# Designing a nanobody against a PepSY domain protein

A glutamate, the first of an adjacent pair in an acidic strand, lies at the centre of this binding site, with a lysine-bearing helix nearby. The target is a PepSY domain-containing protein from Terriglobia, possibly just one domain of it, and the binder is a 117-residue nanobody.

Target sequence: MIDVKQAVQIAKAKAIEILEKNSSTLEEIEREMYKGRDVWFITLSVPRDVEELPVMARLSADPLQYKRFLIDAETGELAAIQLRETASR

Starting nanobody: DVQLVESGGGVVQPGGSLRLSCVASGYTFGNNAAGWYRQAPGKEREKVAHITSRGLTRYADSAKGRFTISRDESKNTVYLQMNSLRPEDTAAYYCRAFDDSKHELYWGQGTLVTVSS

This is the structural model for those sequences.
């Protein structure tokens, strides 16, 4: 069983390991059942790779993107990383 | 000790407005993310509004166009402005804060909003 602090630490470590993002900020924490498992949903903001955007999009792009890390609350296993949009949800 | 204290709830008629406040002590919101949640009797708790570390806002469909979350760093306060209130907005409203430096989640104790004729 892992607590919220451990879940955030795991998510930040996974952002470095999997997404190669050394900088991340905690945005949201939820705990929900997901596919029959008790899961921490940890949303982190990370820098966006703006050079992958069309030039016009770079001028108005949010410098951050938001990733939701699904961490099994019992085992600490990362189940998924999801894109989390900030608009309307 | 961190404490979030909600205020501004009360009884109001349909179509009315209320502004909820969430004041922190022992913690500085700064640019940390925060949110408002509500729970009506017999229902599950639902997210109502969220403000990100950059100040971007997101709302539940039931709240869009009527509710506004904002942050005042000088007062260490997060607000929820609720306009055009409806009976289905009746609930206990809770503030949440997401502490990036300590990796912690804080809750307020709630403020009751009742919308009835």
């Amino acid at each position: 069983m892992i607590d919220v602090k451990q879940a955030v630490q795991i998510a930040k470590a996974k952002a470095i390991e999997i997404l190669e993002k050394n900088s991340s900020t905690l945005e949201e924490i939820e705990r929900e059942m997901y596919k029959g498992r008790d899961v921490w949903f940890i949303t982190l903001s990370v820098p966006r790779d703006v050079e992958e955007l069309p030039v016009m999009a770079r001028l108005s792009a949010d410098p951050l993107q938001y990733k939701r890390f699904l961490i099994d609350a019992e085992t600490g296993e990362l189940a998924a990383i999801q894109l989390r949009e900030t608009a309307s949800r | 000790d961190v404490q979030l204290v909600e205020s501004g709830g009360g009884v109001v008629q349909p179509g009315g407005s209320l502004r909820l406040s969430c004041v922190a002590s022992g913690y500085t919101f700064g640019n940390n993310a925060a949110g408002w949640y509500r729970q009506a009797p017999g229902k599950e708790r639902e997210k109502v509004a969220h403000i990100t570390s950059r100040g971007l806002t997101r709302y539940a469909d039931s709240a869009k166009g009527r509710f506004t979350i904002s942050r005042d760093e000088s007062k260490n306060t997060v607000y929820l402005q609720m306009n055009s209130l409806r009976p289905e907005d009746t609930a206990a409203y809770y503030c949440r804060a997401f502490d990036d430096s300590k990796h912690e989640l804080y809750w307020g104790q709630g403020t009751l909003v009742t919308v009835s004729s």

Every structure and outcome here is a computed prediction, with no measured affinity behind it. Residues are numbered sequentially along each chain, rather than by an antibody scheme. Each variant makes one swap in the nanobody and is compared with the parent, the best design up to that point.

## The loops along the acidic strand

What does L105H, near the end of CDR3, do?

Result: The variant is a better predicted binder and becomes the parent. Leucine rests against the target's I29, while histidine touches both I29 and V4 in the helix. Reaching both hydrophobic side chains with one ring may explain the gain.

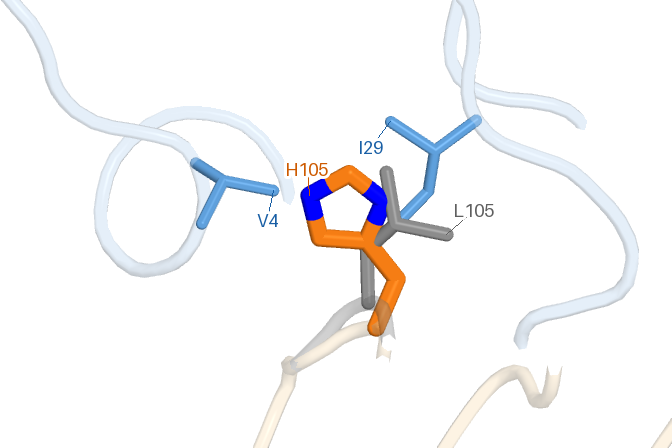
L105H beside target V4 and I29, with the old side chain gray, the new one orange and target residues blue, as in all the close-ups. Each close-up shows one of several predicted models, with close polar atoms joined by dashes; the text goes by what most predictions agree on, which may be fewer bonds.

How does S53T in CDR2 fare?

Result: Predicted binding is about the same, so serine stays. Both residues hydrogen-bond to the target's E27 through backbone and side chain. Threonine's extra methyl group comes with packing against target T25 and E27, but no evident benefit.

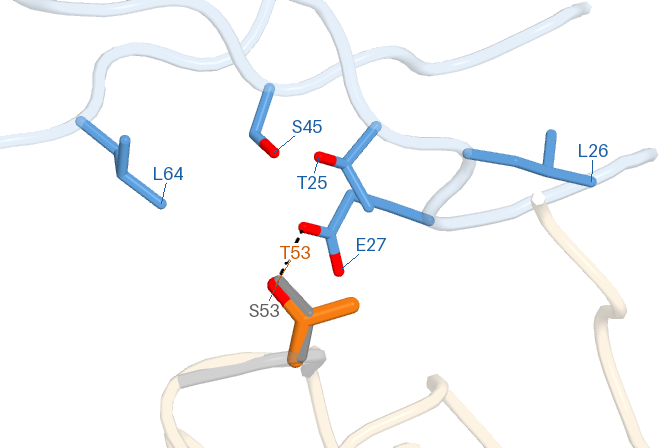
S53T with target T25, L26, E27, S45 and L64.

What happens with F98Y in CDR3?

Result: The prediction hardly moves, and the parent is kept. Either ring lies across the target's strand from L26 to I29. The added hydroxyl finds no hydrogen-bond partner on the target, and a new bond from binder R58 to target T86 brings no overall gain.

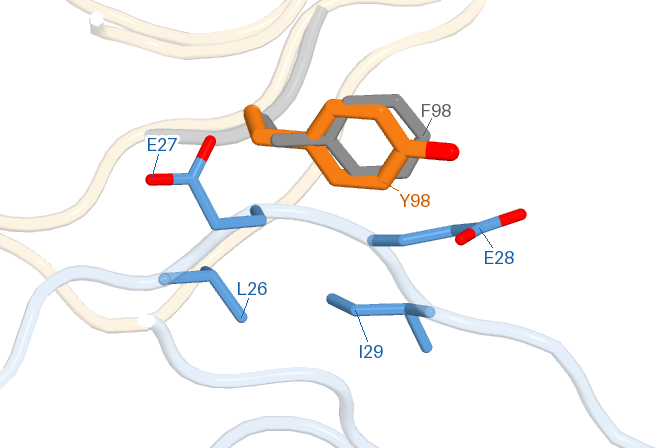
F98Y against target L26, E27, E28 and I29.

And F98K at the same position?

Result: This is a far poorer predicted binder and is dropped. The model cannot place it reliably on the target. Lysine might seem suited to an acidic strand, but phenylalanine also covers target L26 and I29, and a charge probably fits badly against those nonpolar groups.

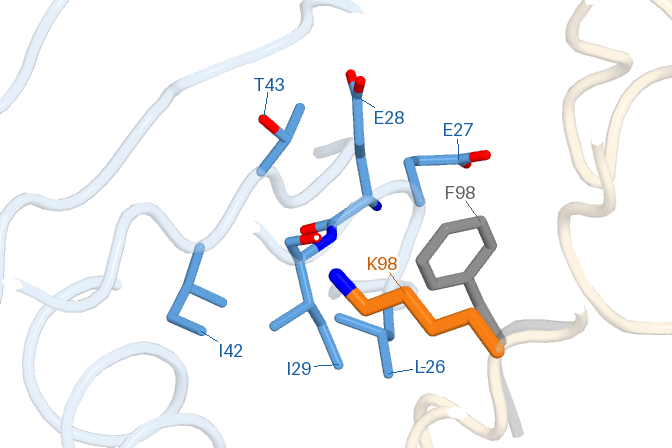
F98K laid onto the parent's pose, with target L26, E27, E28, I29, I42 and T43.

What comes of R54F in CDR2?

Result: The swap gives a far poorer predicted binder and is rejected. Arginine forms a salt bridge with target D62 and leans on P63 and L64, whereas the variant has no dependable binding geometry. Phenylalanine offers nonpolar surface but cannot pair with an aspartate, which may be the problem.

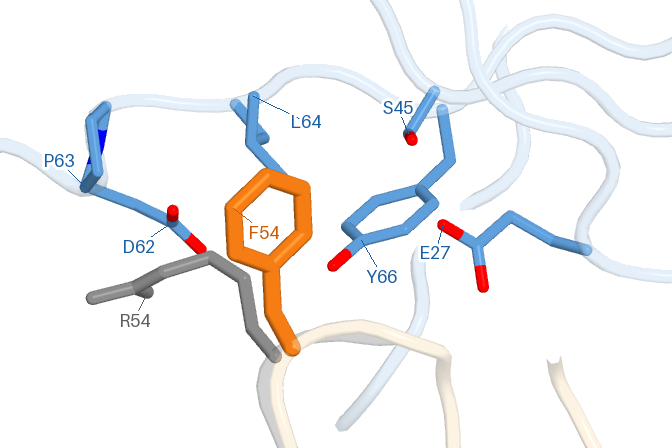
R54F superimposed on the parent's pose, near target E27, S45, D62, P63, L64 and Y66.

How does F98W in CDR3 compare?

Result: It is a poorer predicted binder, so phenylalanine remains. Tryptophan keeps contact with target L26, E28 and I29 but loses E27, while binder R58 gains a hydrogen bond to the backbone of target E85. The larger ring may sit less neatly on the strand.

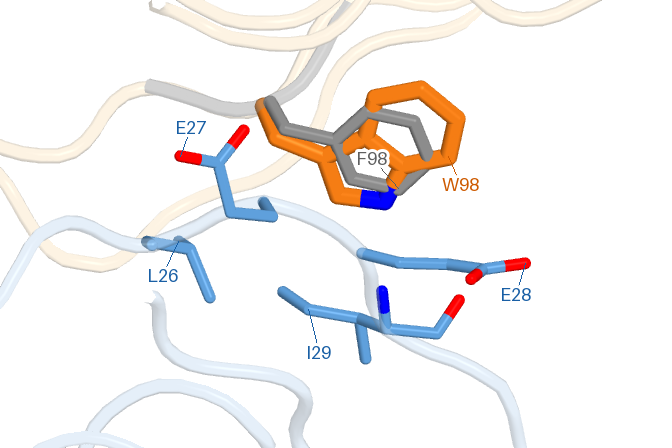
F98W over target L26, E27, E28 and I29.

## The CDR3 tip and the CDR2 turn

What is the effect of K102W at the tip of CDR3?

Result: The variant is a poorer predicted binder and is set aside. Lysine only grazes the target's K5, while the tryptophan residue makes a backbone hydrogen bond to it. These contacts do not explain the decline.

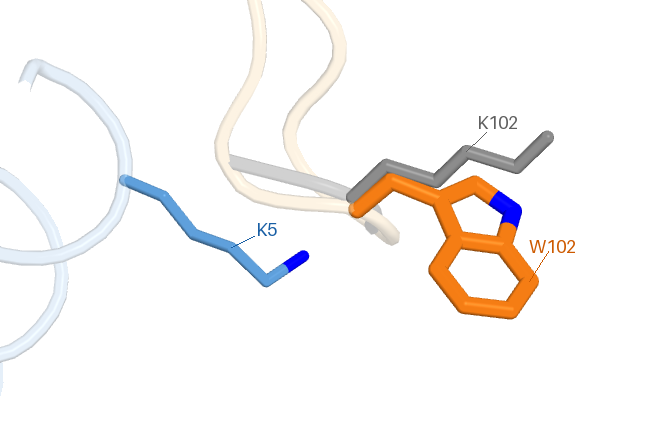
K102W next to target K5.

What about H103V, one position along?

Result: This makes a poorer predicted binder, and histidine is retained. Its ring lies along the target's helix, touching K5, V8, Q9 and K12, but valine reaches only K5 and V8. Binder E104 also slips off K5. Lost coverage of the helix seems to outweigh new contacts made by binder Y37, T52 and R58.

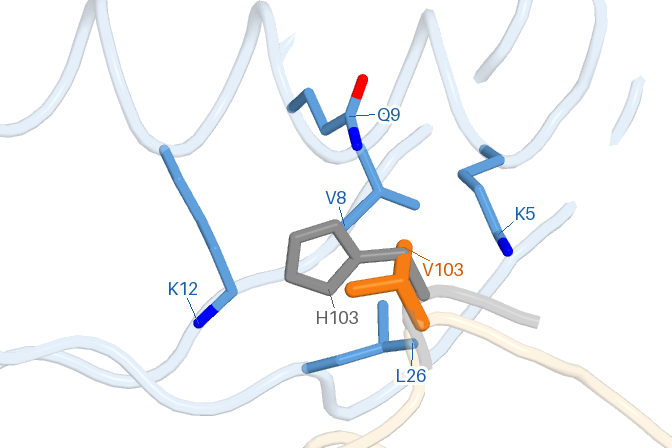
H103V with target K5, V8, Q9, K12 and L26.

How does S53N in CDR2 turn out?

Result: The variant is a far poorer predicted binder and goes no further. Serine's hydrogen bonds to target E27 give way to a complex too uncertain to interpret. Since threonine is tolerated, the position probably needs a short hydroxyl side chain, whose geometry a longer amide cannot copy.

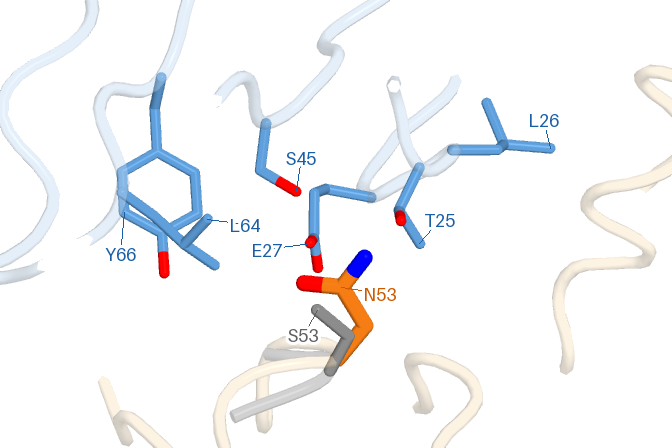
S53N placed on the parent's pose, with target T25, L26, E27, S45, L64 and Y66.

What does R54L do next door?

Result: It yields a far poorer predicted binder, and arginine stays. As with phenylalanine, no trustworthy arrangement emerges to replace arginine's contacts with target D62, P63 and L64. Both replacements are hydrophobic, suggesting that arginine's charge or reach matters.

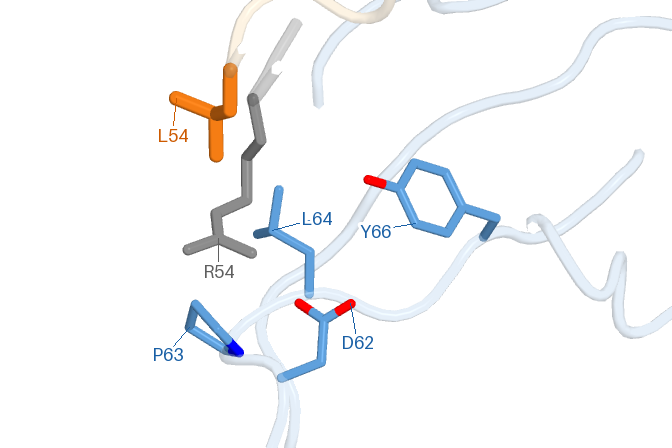
R54L overlaid on the parent's pose, beside target D62, P63, L64 and Y66.

Where does H103W in CDR3 leave the design?

Result: Predicted binding is essentially level, and the parent stands. Tryptophan touches the same target residues as histidine: K5, V8, Q9 and K12. Taken with valine, this suggests that spanning the helix face matters and that further bulk adds little.

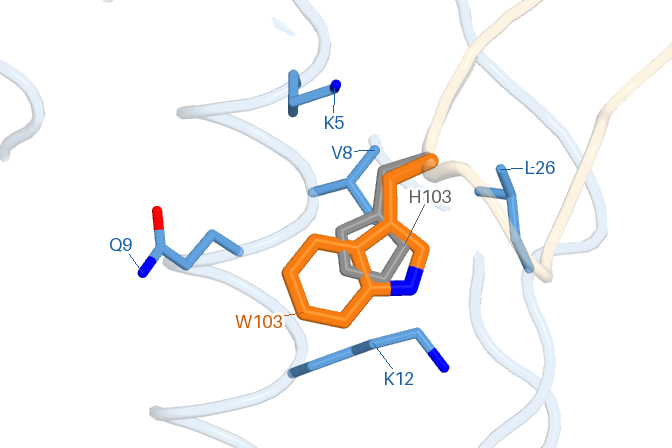
H103W with target K5, V8, Q9, K12 and L26.

## CDR3 and CDR2 around the strand and helix

What follows from F98L in CDR3?

Result: This is a better predicted binder, and it takes over as parent. Leucine covers target L26 through I29, just as phenylalanine does. Binder R96 now packs against target I29, and binder K47 no longer lies close to the like-charged target R84. A smaller nonpolar side chain may let its surroundings settle more comfortably.

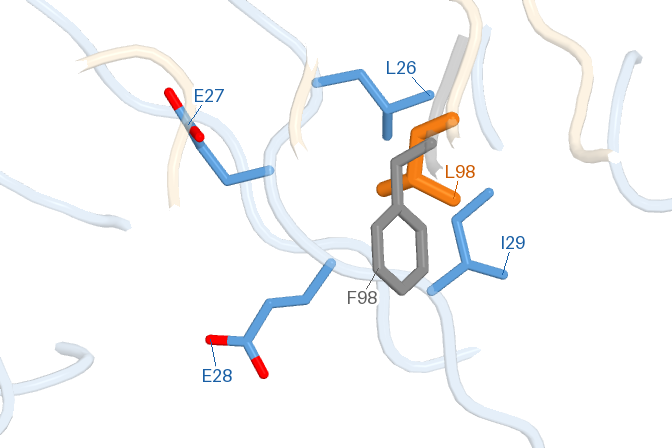
F98L against target L26, E27, E28 and I29.

How does K102Q at the CDR3 tip perform?

Result: There is little change in predicted binding, so lysine is kept. A glancing contact with target K5 becomes a backbone hydrogen bond, while binder E104 loses a salt bridge to K5. Tryptophan makes that backbone bond too, so the bond alone does not appear to help.

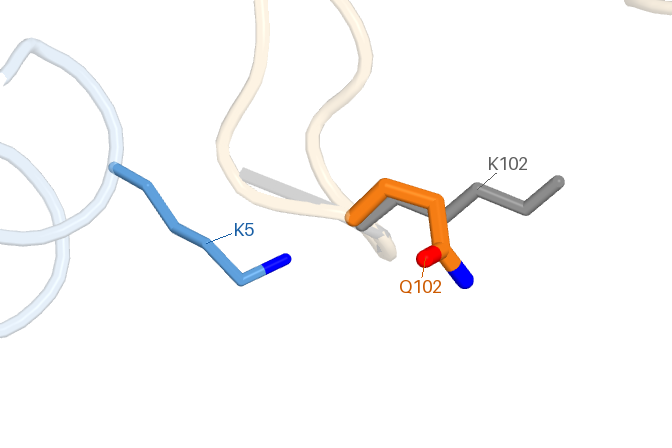
K102Q near target K5.

What does T52M in CDR2 bring?

Result: The swap produces a better predicted binder, which is carried forward. Threonine only brushes target E27 and Y66, whereas methionine lies against E27 and E28. Glutamates have nonpolar stems beneath their charged tips, and covering these plausibly outweighs the loss of binder R58's salt bridge to E28.

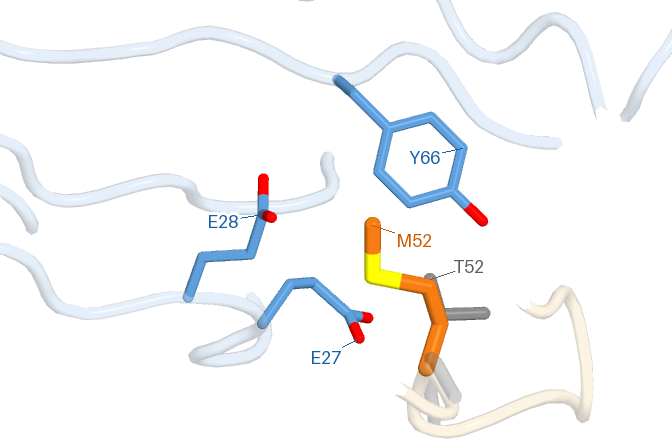
T52M with target E27, E28 and Y66.

How does L98Y in CDR3 fare in this parent?

Result: It is a far poorer predicted binder, so leucine stays. Tyrosine touches target L26, E28 and I29 but misses E27, and binder M52 loses contact with E28. Tyrosine matches phenylalanine in the earlier background, but here it replaces the more favorable leucine and may also disturb methionine's fit.

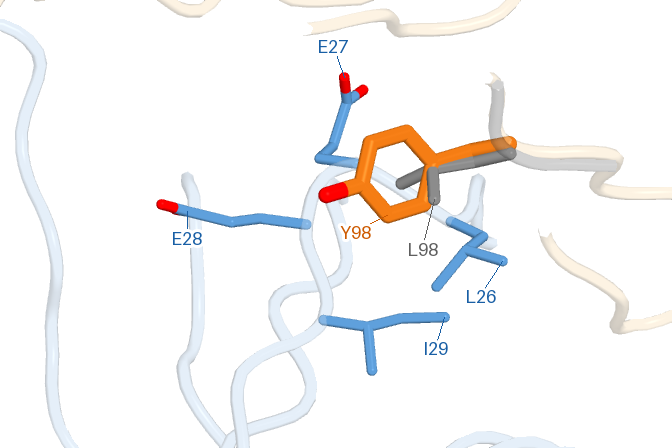
L98Y over target L26, E27, E28 and I29.

What happens with E104A in CDR3?

Result: The predicted outcome is much the same, and the swap is not adopted. Glutamate rests on target K5, while alanine has only faint contact with L26 and I29. The acidic side chain seems to contribute little, despite the nearby lysine.

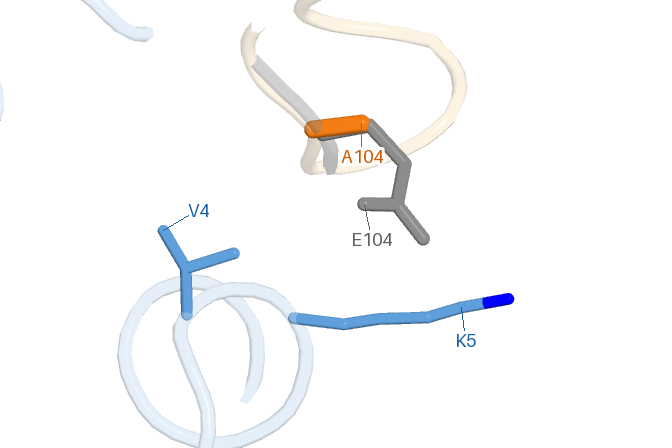
E104A with target V4 and K5.

## Position 52 in CDR2

What difference does M52L make?

Result: Predicted binding holds steady, and methionine remains. Leucine keeps the contact with target E27 and trades E28 for Y66, while binder R58 regains its salt bridge to E28. The two arrangements appear about equally useful.

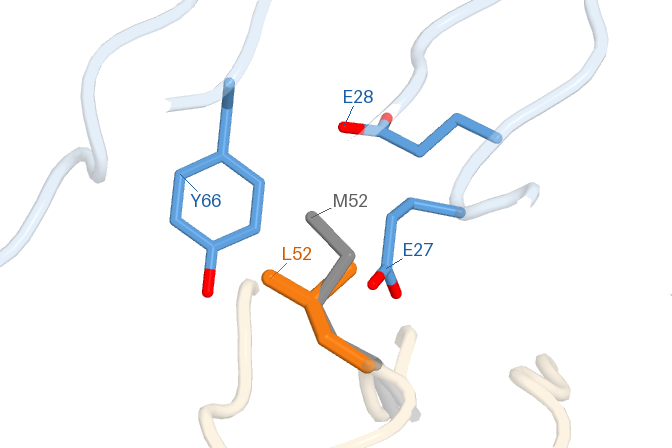
M52L beside target E27, E28 and Y66.

How about M52P?

Result: This variant is a far poorer predicted binder and is discarded. Methionine's packing on target E27 and E28 shrinks to slight contact with E27 and Y66. Binder Y37, H50 and L56 lose their packing on target E30, E28 and T86 respectively, though binder H105 gains I29. Proline is short and constrains the backbone, so it may distort CDR2 as well as leave a gap.

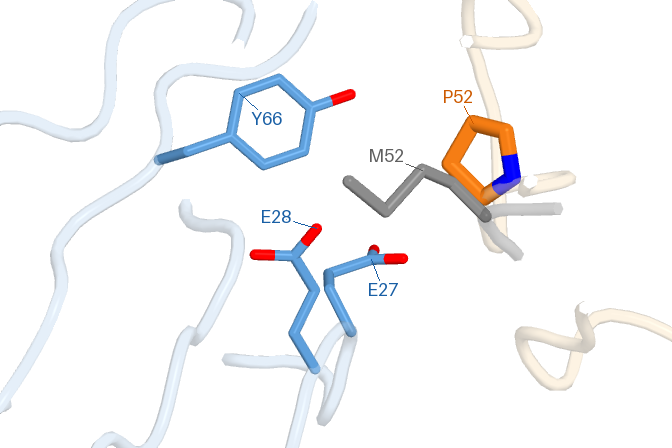
M52P near target E27, E28 and Y66.

What does M52F do?

Result: It is comparable in predicted binding, and the parent is unchanged. Phenylalanine keeps methionine's contacts with target E27 and E28 and adds Y66, while binder H103 loses contact with target K5. The position seems to accept sizeable hydrophobic side chains of several shapes.

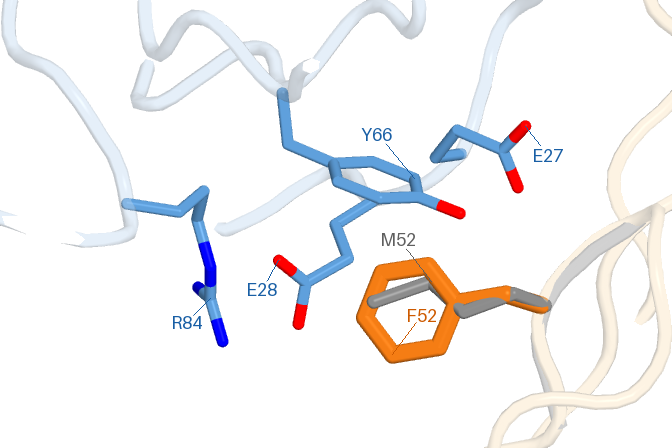
M52F with target E27, E28, Y66 and R84.

## The whole interface

The best design carries L105H, F98L and T52M. It is a far better predicted binder than the starting nanobody, and its interface is modelled with confidence.

Final nanobody: DVQLVESGGGVVQPGGSLRLSCVASGYTFGNNAAGWYRQAPGKEREKVAHIMSRGLTRYADSAKGRFTISRDESKNTVYLQMNSLRPEDTAAYYCRALDDSKHEHYWGQGTLVTVSS

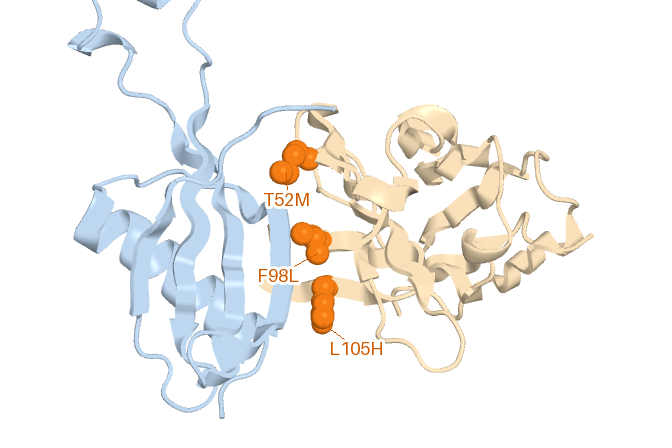
The final complex, with the target pale blue, the binder pale orange and the side chains that differ from the start as orange spheres.

What does this target want from a binder?

Along the target's L26 to E30 strand, the predictions favor nonpolar packing surrounded by polar contacts. Binder position 98 does best with leucine, and position 52 with methionine, leucine or phenylalanine. Position 53 suits serine or threonine, bonded to target E27. Arginine is preferred at 54, although the final model shows it resting on target L64 without the D62 salt bridge.

Against the helix, the predictions favor histidine or tryptophan at binder position 103, and histidine over leucine at 105, where it meets target V4. Binder K47, R96 and D100 form salt bridges with target E28 and E30, E30, and K12 respectively, and binder Y37 and H50 add hydrogen bonds to the strand. No variant tests those residues.

The predictions argue against lysine or tryptophan at binder position 98, and against tyrosine there in the design carrying M52. They also disfavor proline at 52, asparagine at 53, leucine or phenylalanine at 54, tryptophan at 102 and valine at 103.